# Designing a minibinder against a NifU family protein

The target was the SUF system NifU family Fe-S cluster assembly protein from an Erysipelotrichia bacterium.

Target sequence: MHTIKDNPILKREIMMDHYESPRNFQLSNDSFYRQIHVYSQSCQDDIHLQILINKDIIEDVRFEGKACVIATAATSIMTELIKGCSIKQANEIIENYFAMINQKEYDENLLKEAVALETIGKQANRISCATLSWNGLKELLNENEKKQSESNKN

Starting binder sequence: LSEEEVEEFLEMTRKYADQMAFLIDSPAFELEEAGGDGARSRRIIRLFLDESERLYERFREKMIRRFVERRQ

Backbone model:
Amino acid sequence: MHTIKDNPILKREIMMDHYESPRNFQLSNDSFYRQIHVYSQSCQDDIHLQILINKDIIEDVRFEGKACVIATAATSIMTELIKGCSIKQANEIIENYFAMINQKEYDENLLKEAVALETIGKQANRISCATLSWNGLKELLNENEKKQSESNKN
Amino acid sequence: LSEEEVEEFLEMTRKYADQMAFLIDSPAFELEEAGGDGARSRRIIRLFLDESERLYERFREKMIRRFVERRQ
């Protein structure tokens, strides 16, 4: 029940499950989704990420692409953590995820299954795979904030 | 084989290779600690070999199912 943090076999099983059965793994044709393409030359990971934001709530998060186990699992887990969150909640989750990857203190209850990726932060050559889509999400959220600021110019 | 069947085969092969690469790197990543005891290292190696065998059997079963069952 507890703790993914202390169970390396569970961490591996979580990542393999999300690789074999990725969640939210289908892009939408709806033009209201915001989309970003993220690519890692080192791992040749190729991911398209979408979010749908309505009234400060991330109503839907989707992705497609071909990537390694780590990048695919990290993205699949992210889509489930972020779906239904306010933008403020999503930013808090993002801060805790990067804190975890950087071997700093983080809230295990906030990150849930993303804790499976904790030990990846100890391998510099794998960090880019674990953070690729999370950086894409940060960029999509920044673009949304920028557009809201522009519409409030008046 | 049709173009669709070739693509499915290549996708399964790619996924198998991805999972094997992940497993090969994981034992060294999760080896740690404790005092140079060979027993822990041997346990981790055994776990890796067991997982590799499981993945191989799943891949083999999928391939057999796709090619043998279509042989009718």

Every structure and binding effect described here was predicted by computer, and none was measured.

## The binder's first helix

The first variant, K15H in helix 1, was a poorer predicted binder than the starting design, which remained the reference, meaning the best design so far. Histidine is shorter than lysine and usually uncharged, but neither design could be placed reliably on the target, so contacts could not explain the difference.

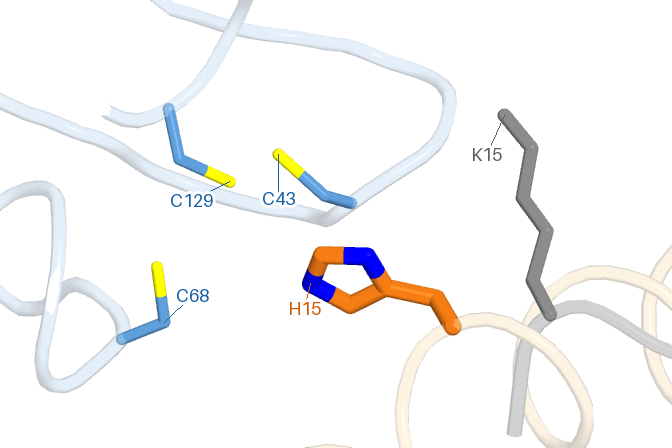
K15H near target C43, C68 and C129, with the old binder overlaid on the new pose, the old side chain gray, the new one orange and target residues blue. In every panel, a dashed line is a polar contact in that particular model; only those that persist from model to model count as bonds in the text.

D25E, further along helix 1, was expected to help greatly and became the reference. The binder now had a well-defined pose, in which E25 lay against target R126 and formed a salt bridge with it. Glutamate keeps aspartate's charge and adds a methylene group, so the extra reach probably let the carboxylate meet the arginine.

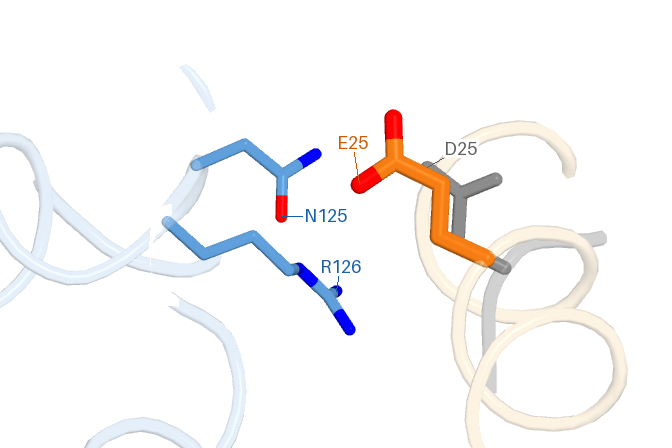
D25E beside target N125 and R126.

Combining R14A, D18W, F22Y and F29R gave a far poorer predicted binder, with no dependable pose. In the reference, binder R14 lay against the like-charged target K66, and binder D18 hydrogen-bonded to target Y19. Binder F22 nestled among target R12, M15, M16, V69, I70 and R126, while binder F29 rested on target K122 and Q123. Any relief from charge repulsion was apparently outweighed, though no single mutation could be blamed.

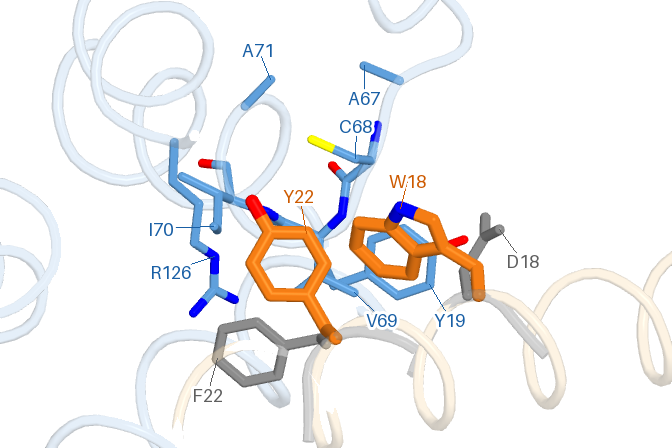
F22Y and D18W overlaid on the reference pose, with target Y19, A67, C68, V69, I70, A71 and R126.

Q19Y, F29I, L47Y and R58K together were also expected to hurt badly, and left the binder's placement uncertain. Binder Q19 had touched target M16, Y19 and E20, and binder F29 had met target K122 and Q123. On helix 2, L47 had leaned on target I9 and R58 had paired with target E20. With so much of the interface altered, the effects could not be separated.

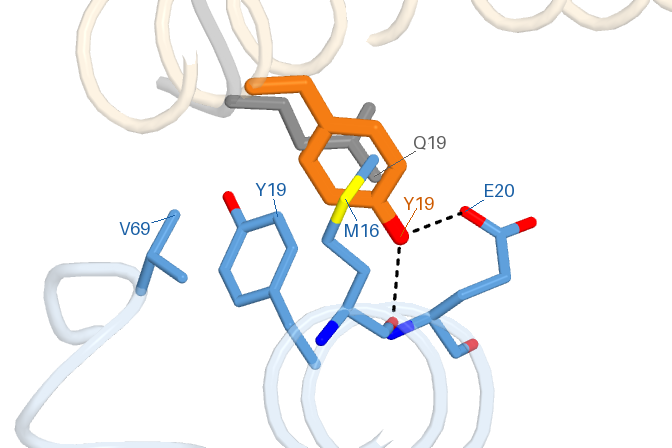
Q19Y among target M16, Y19, E20 and V69.

## Charged and polar positions on both helices

K62P, in helix 2, made a much poorer predicted binder. The lysine had formed a salt bridge with target E20, and the variant had no clear binding mode. Proline removes the charge and also lacks the backbone NH needed for helical hydrogen bonding, so either a lost ion pair or a distorted helix could have been responsible.

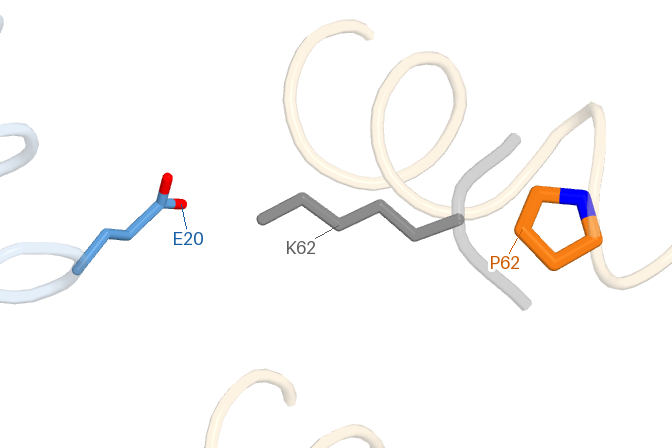
K62P overlaid on the reference pose, with target E20.

The charge reversal E25R was expected to hurt severely. Binder E25 had paired with target R126, and with arginine in its place the pose was no longer reliable. The mutation probably turned attraction into repulsion. Together with D25E, it suggested that this position needed both a negative charge and enough length to deliver it.

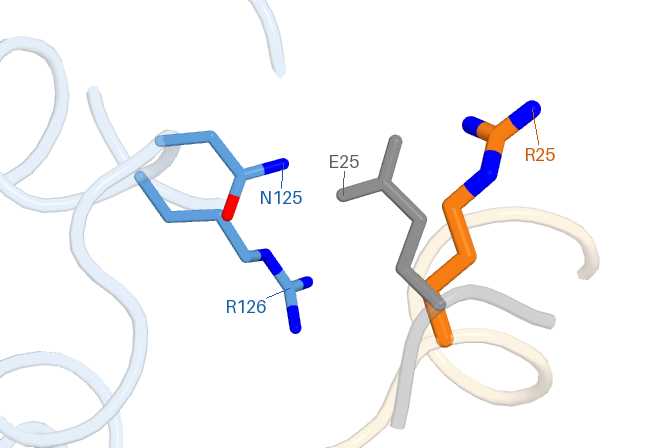
E25R overlaid on the reference pose, with target N125 and R126.

With R58V, the design was a far poorer predicted binder and could not be placed with confidence. Binder R58 had lain against target E20 and made a salt bridge to it. Valine is short, uncharged and branched near the backbone, so it could not replace that bridge and may also have suited helix 2 less well.

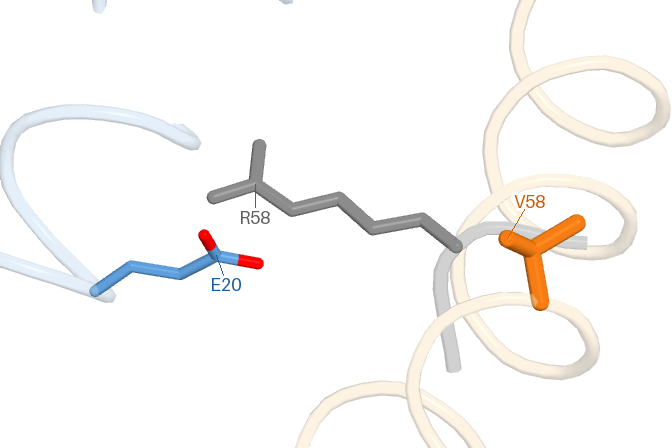
R58V overlaid on the reference pose, with target E20.

Q19Y, now tested alone, was expected to hurt greatly. Binder Q19 had fitted against target M16, Y19 and E20, with a hydrogen bond to E20, whereas the tyrosine variant had no settled pose. A rigid aromatic ring may have been too bulky for a space occupied by a slender, flexible chain. This mutation could have accounted for the earlier combined loss, although its companions were not thereby shown to be harmless.

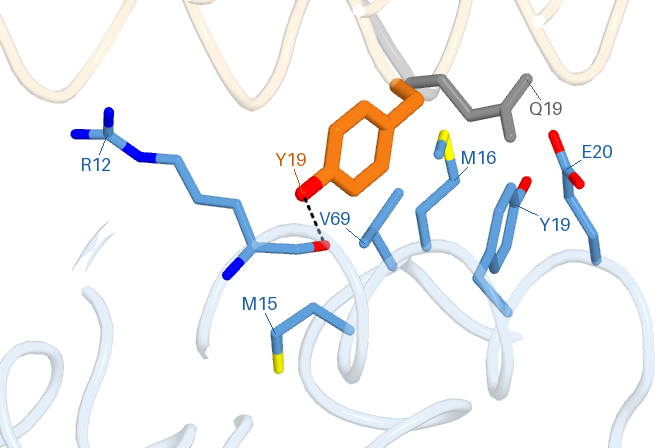
Q19Y with target R12, M15, M16, Y19, E20 and V69.

R54Q, in helix 2, gave a much poorer predicted binder with an uncertain pose. Binder R54 had made no consistent contact with the target in the reference, so direct contacts did not explain the loss. Its positive charge may have mattered at longer range or within the binder itself.

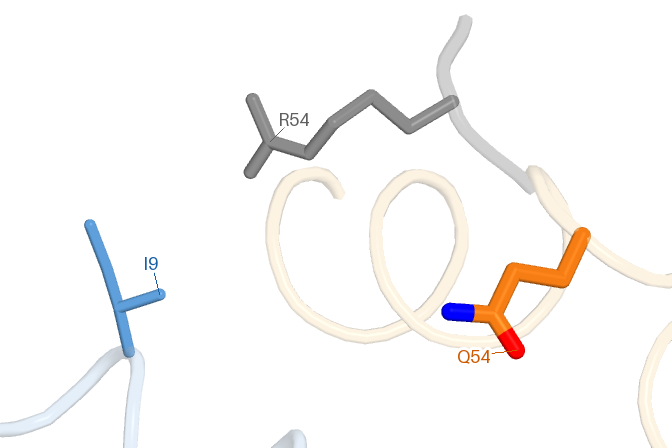
R54Q overlaid on the reference pose, with target I9.

R46A was likewise expected to hurt a great deal. Binder R46, also in helix 2, had no lasting partner on the target, yet replacing it left the complex poorly defined. The contacts again offered no explanation, a reminder that a residue away from the interface is not necessarily free to change.

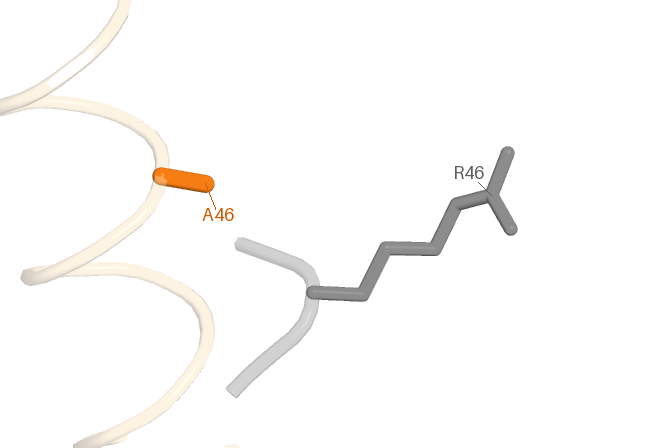
R46A overlaid on the reference pose, with no target residue near enough to draw.

## The surface around target M16 and Y19

Q19M produced a better predicted binder and joined D25E in the reference. Methionine kept the packing against target M16, Y19 and E20 while giving up glutamine's hydrogen bond to E20. Elsewhere, binder L23 gained contact with target R12, binder E51 with target I9, and binder L55 with target M16, while binder F22 stopped touching target R126. Methionine is flexible like glutamine, more hydrophobic, and slimmer than tyrosine, which may have let it follow this surface more closely than either.

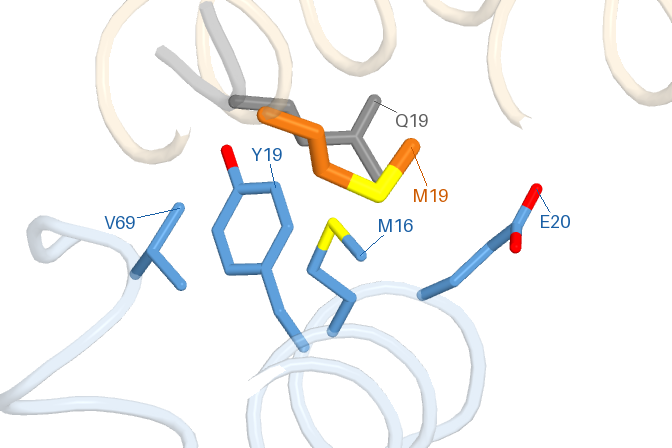
Q19M among target M16, Y19, E20 and V69.

Against this new reference, D18N was expected to hurt severely. Binder D18 had both touched and hydrogen-bonded to target Y19, and the variant lacked a trustworthy pose. Asparagine loses the negative charge but is similar in size and can still form hydrogen bonds, so the contacts alone did not explain so large an effect.

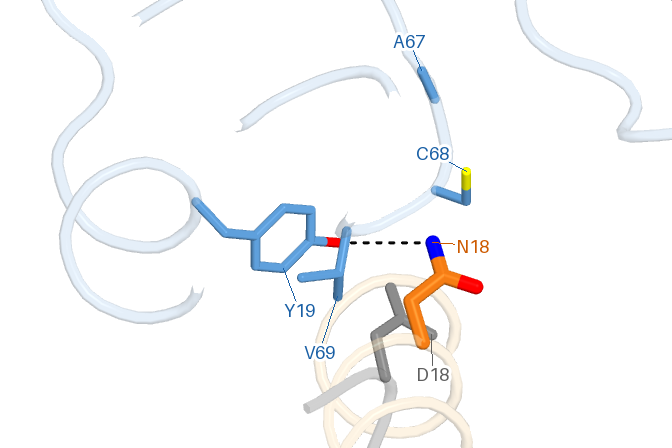
D18N near target Y19, A67, C68 and V69.

F22S was a far poorer predicted binder, with no well-defined position on the target. The ring of binder F22 had sat among target M15, M16, V69 and I70 and against target R12. Small, polar serine could hardly cover this mostly hydrophobic patch, which suggested that F22 served as a central anchor.

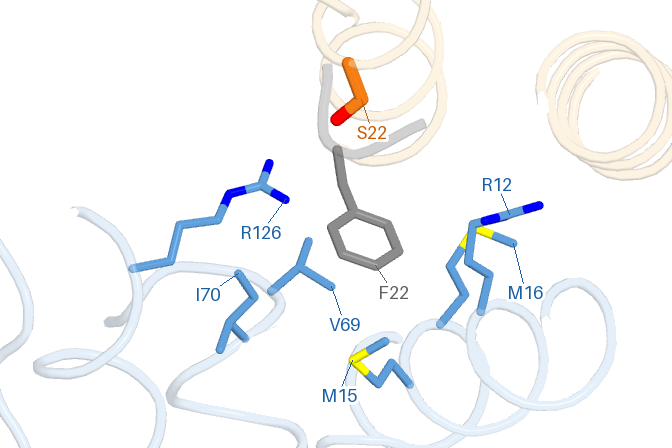
F22S overlaid on the reference pose, with target R12, M15, M16, V69, I70 and R126.

The combination of D18N, E25R, R54I and L55F was expected to hurt greatly, and no reliable pose emerged. The first two mutations altered the binder's partners for target Y19 and R126, and each had already been damaging alone. Binder R54 had only grazed target I9 and E13, while binder L55 had rested on target M16. Nothing separate could be concluded about those two helix 2 mutations.

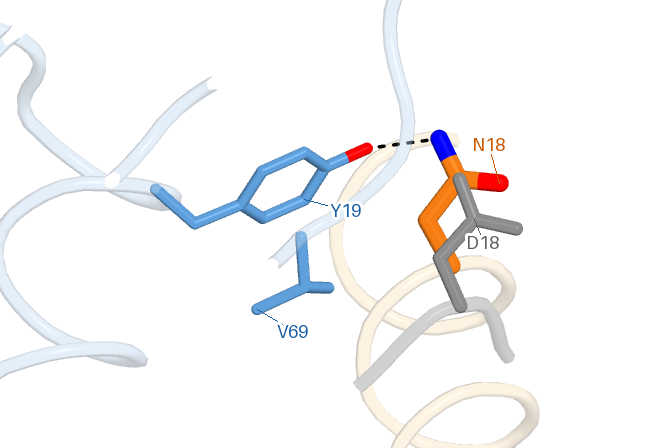
D18N beside target Y19 and V69.

L23Y made a much poorer predicted binder, although it retained a defined pose. Like leucine, the tyrosine lay against target R12 and M16. However, binder L55 lost its contact with target M16, and binder F22 again touched target R126, reversing part of the rearrangement seen with Q19M. The larger ring may have kept helix 2 from settling against the target.

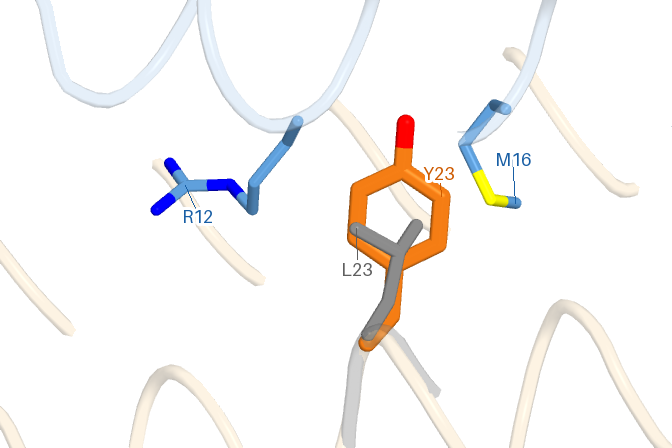
L23Y beside target R12 and M16.

## The rim of the interface

Together, E7A, A17G, D18N and L47D were expected to help, and all four were carried into the reference. Binder positions 7 and 17 had no persistent target contact before or after. Binder N18 preserved the hydrogen bond and packing with target Y19, and binder D47 touched target I9 as leucine had. These unchanged contacts did not explain the gain, and no single mutation could take the credit. Since D18N alone had been strongly unfavorable, its effect evidently depended on the surrounding sequence.

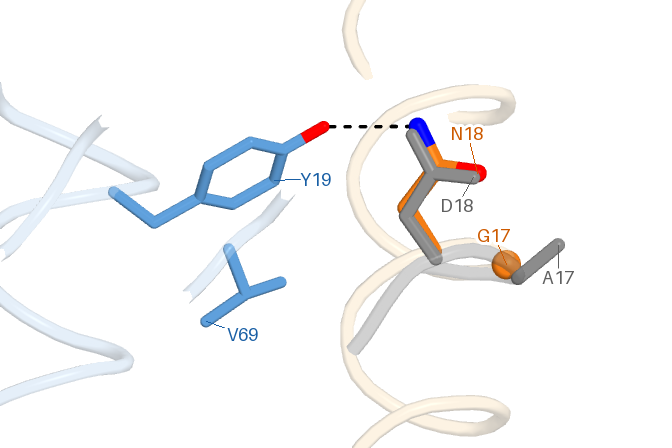
D18N and A17G with target Y19 and V69.

Shortening an acidic side chain in helix 2 with E51D gave a poorer predicted binder, so glutamate stayed. Both residues formed a salt bridge with target R12, but only glutamate also lay against target I9. Its extra methylene probably supplied useful nonpolar contact in addition to the charge pairing.

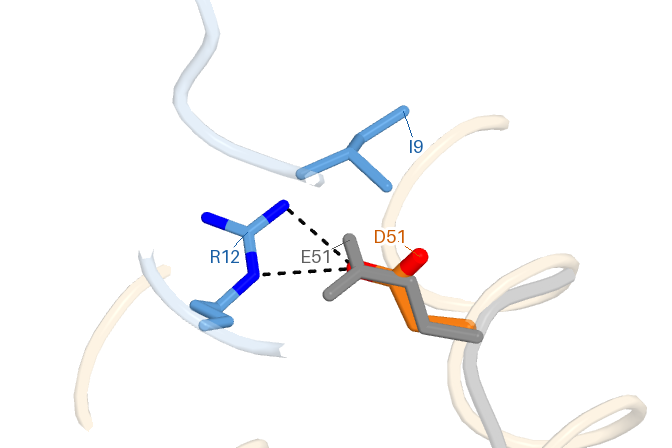
E51D beside target I9 and R12.

F29A was expected to leave binding about the same, and the reference kept phenylalanine. The ring had rested on target K122 and Q123, whereas alanine made no regular contact. Packing against these polar side chains apparently contributed little, in contrast to the packing of binder F22 on its hydrophobic patch.

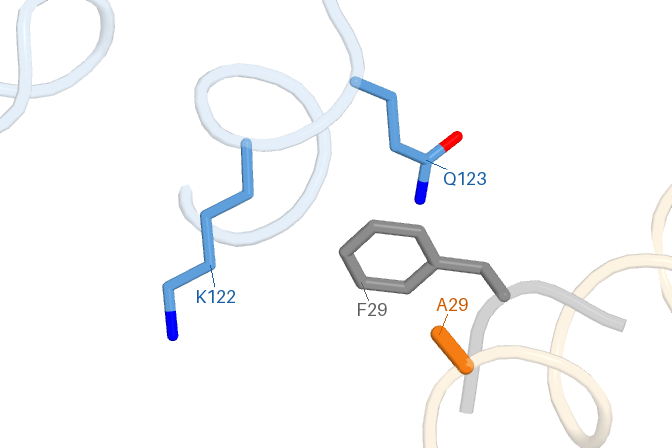
F29A beside target K122 and Q123.

P27A yielded a better predicted binder and became the reference. Neither residue made sustained contact with the target, and the neighboring binder S26 ceased to touch target R12, so the contacts did not account for the gain. Alanine favors helices and restores the backbone NH that proline lacks, so it may have steadied this stretch of helix 1.

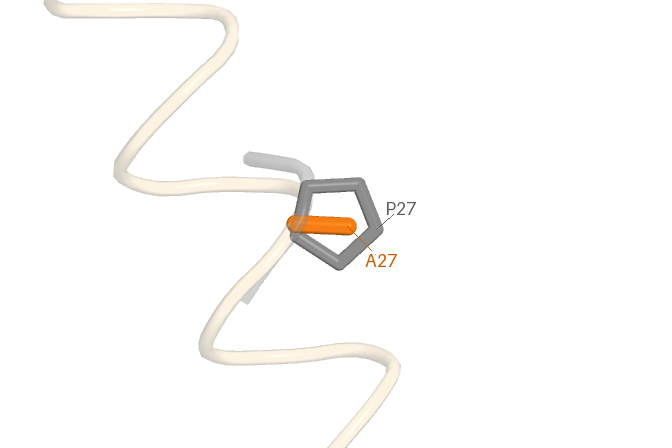
P27A, with no target residue near enough to draw.

## The whole interface

The best design overall carried E7A, A17G, D18N, Q19M, D25E, P27A and L47D. It was a far better predicted binder than the starting design, and its interface was modelled with confidence.

Final binder sequence: LSEEEVAEFLEMTRKYGNMMAFLIESAAFELEEAGGDGARSRRIIRDFLDESERLYERFREKMIRRFVERRQ

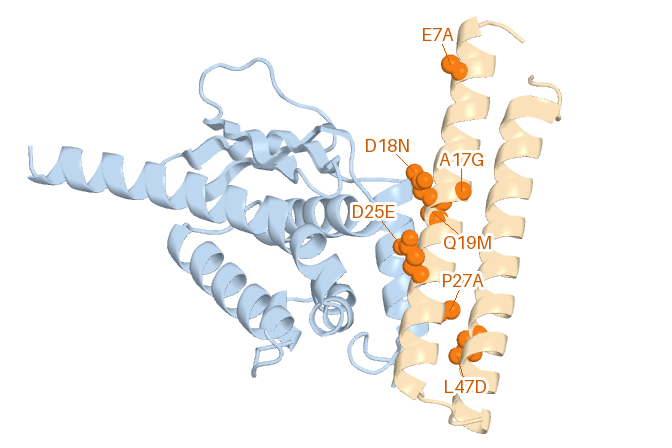
The final complex, with the target pale blue, the binder pale orange and the side chains that differ from the start as orange spheres.

## What this target wants from a binder

The predictions favored a hydrophobic center on helix 1. Binder F22 covered target M15, M16, V69 and I70, while binder M19 and L23, joined by L55 from helix 2, gathered around target M16. Position 22 did far better with a large nonpolar ring than with serine. Flexible methionine suited position 19 and leucine suited position 23, with tyrosine strongly disfavored at both. Nearby, binder K15 and N18 met target Y19, although asparagine at 18 was favorable only as part of a combination.

Around this center, the predictions favored complementary charges on long side chains. Glutamate outperformed aspartate at binder position 25, facing target R126, and at position 51, facing target R12 and I9. Binder S26 also hydrogen-bonded to target R126, and binder E30 paired with target R12. On helix 2, K62 bridged to target E20, while R54 and R58 bridged to target E13 in the final model, R58 having earlier paired with E20.

The models were largely indifferent to losing the ring at binder position 29 and preferred alanine to proline at 27. The binder changes they argued against were shrinking the anchor at 22, crowding 19 or 23 with tyrosine, reversing the charge at 25, putting proline at 62, and replacing the arginines at 46, 54 or 58 with shorter, neutral side chains.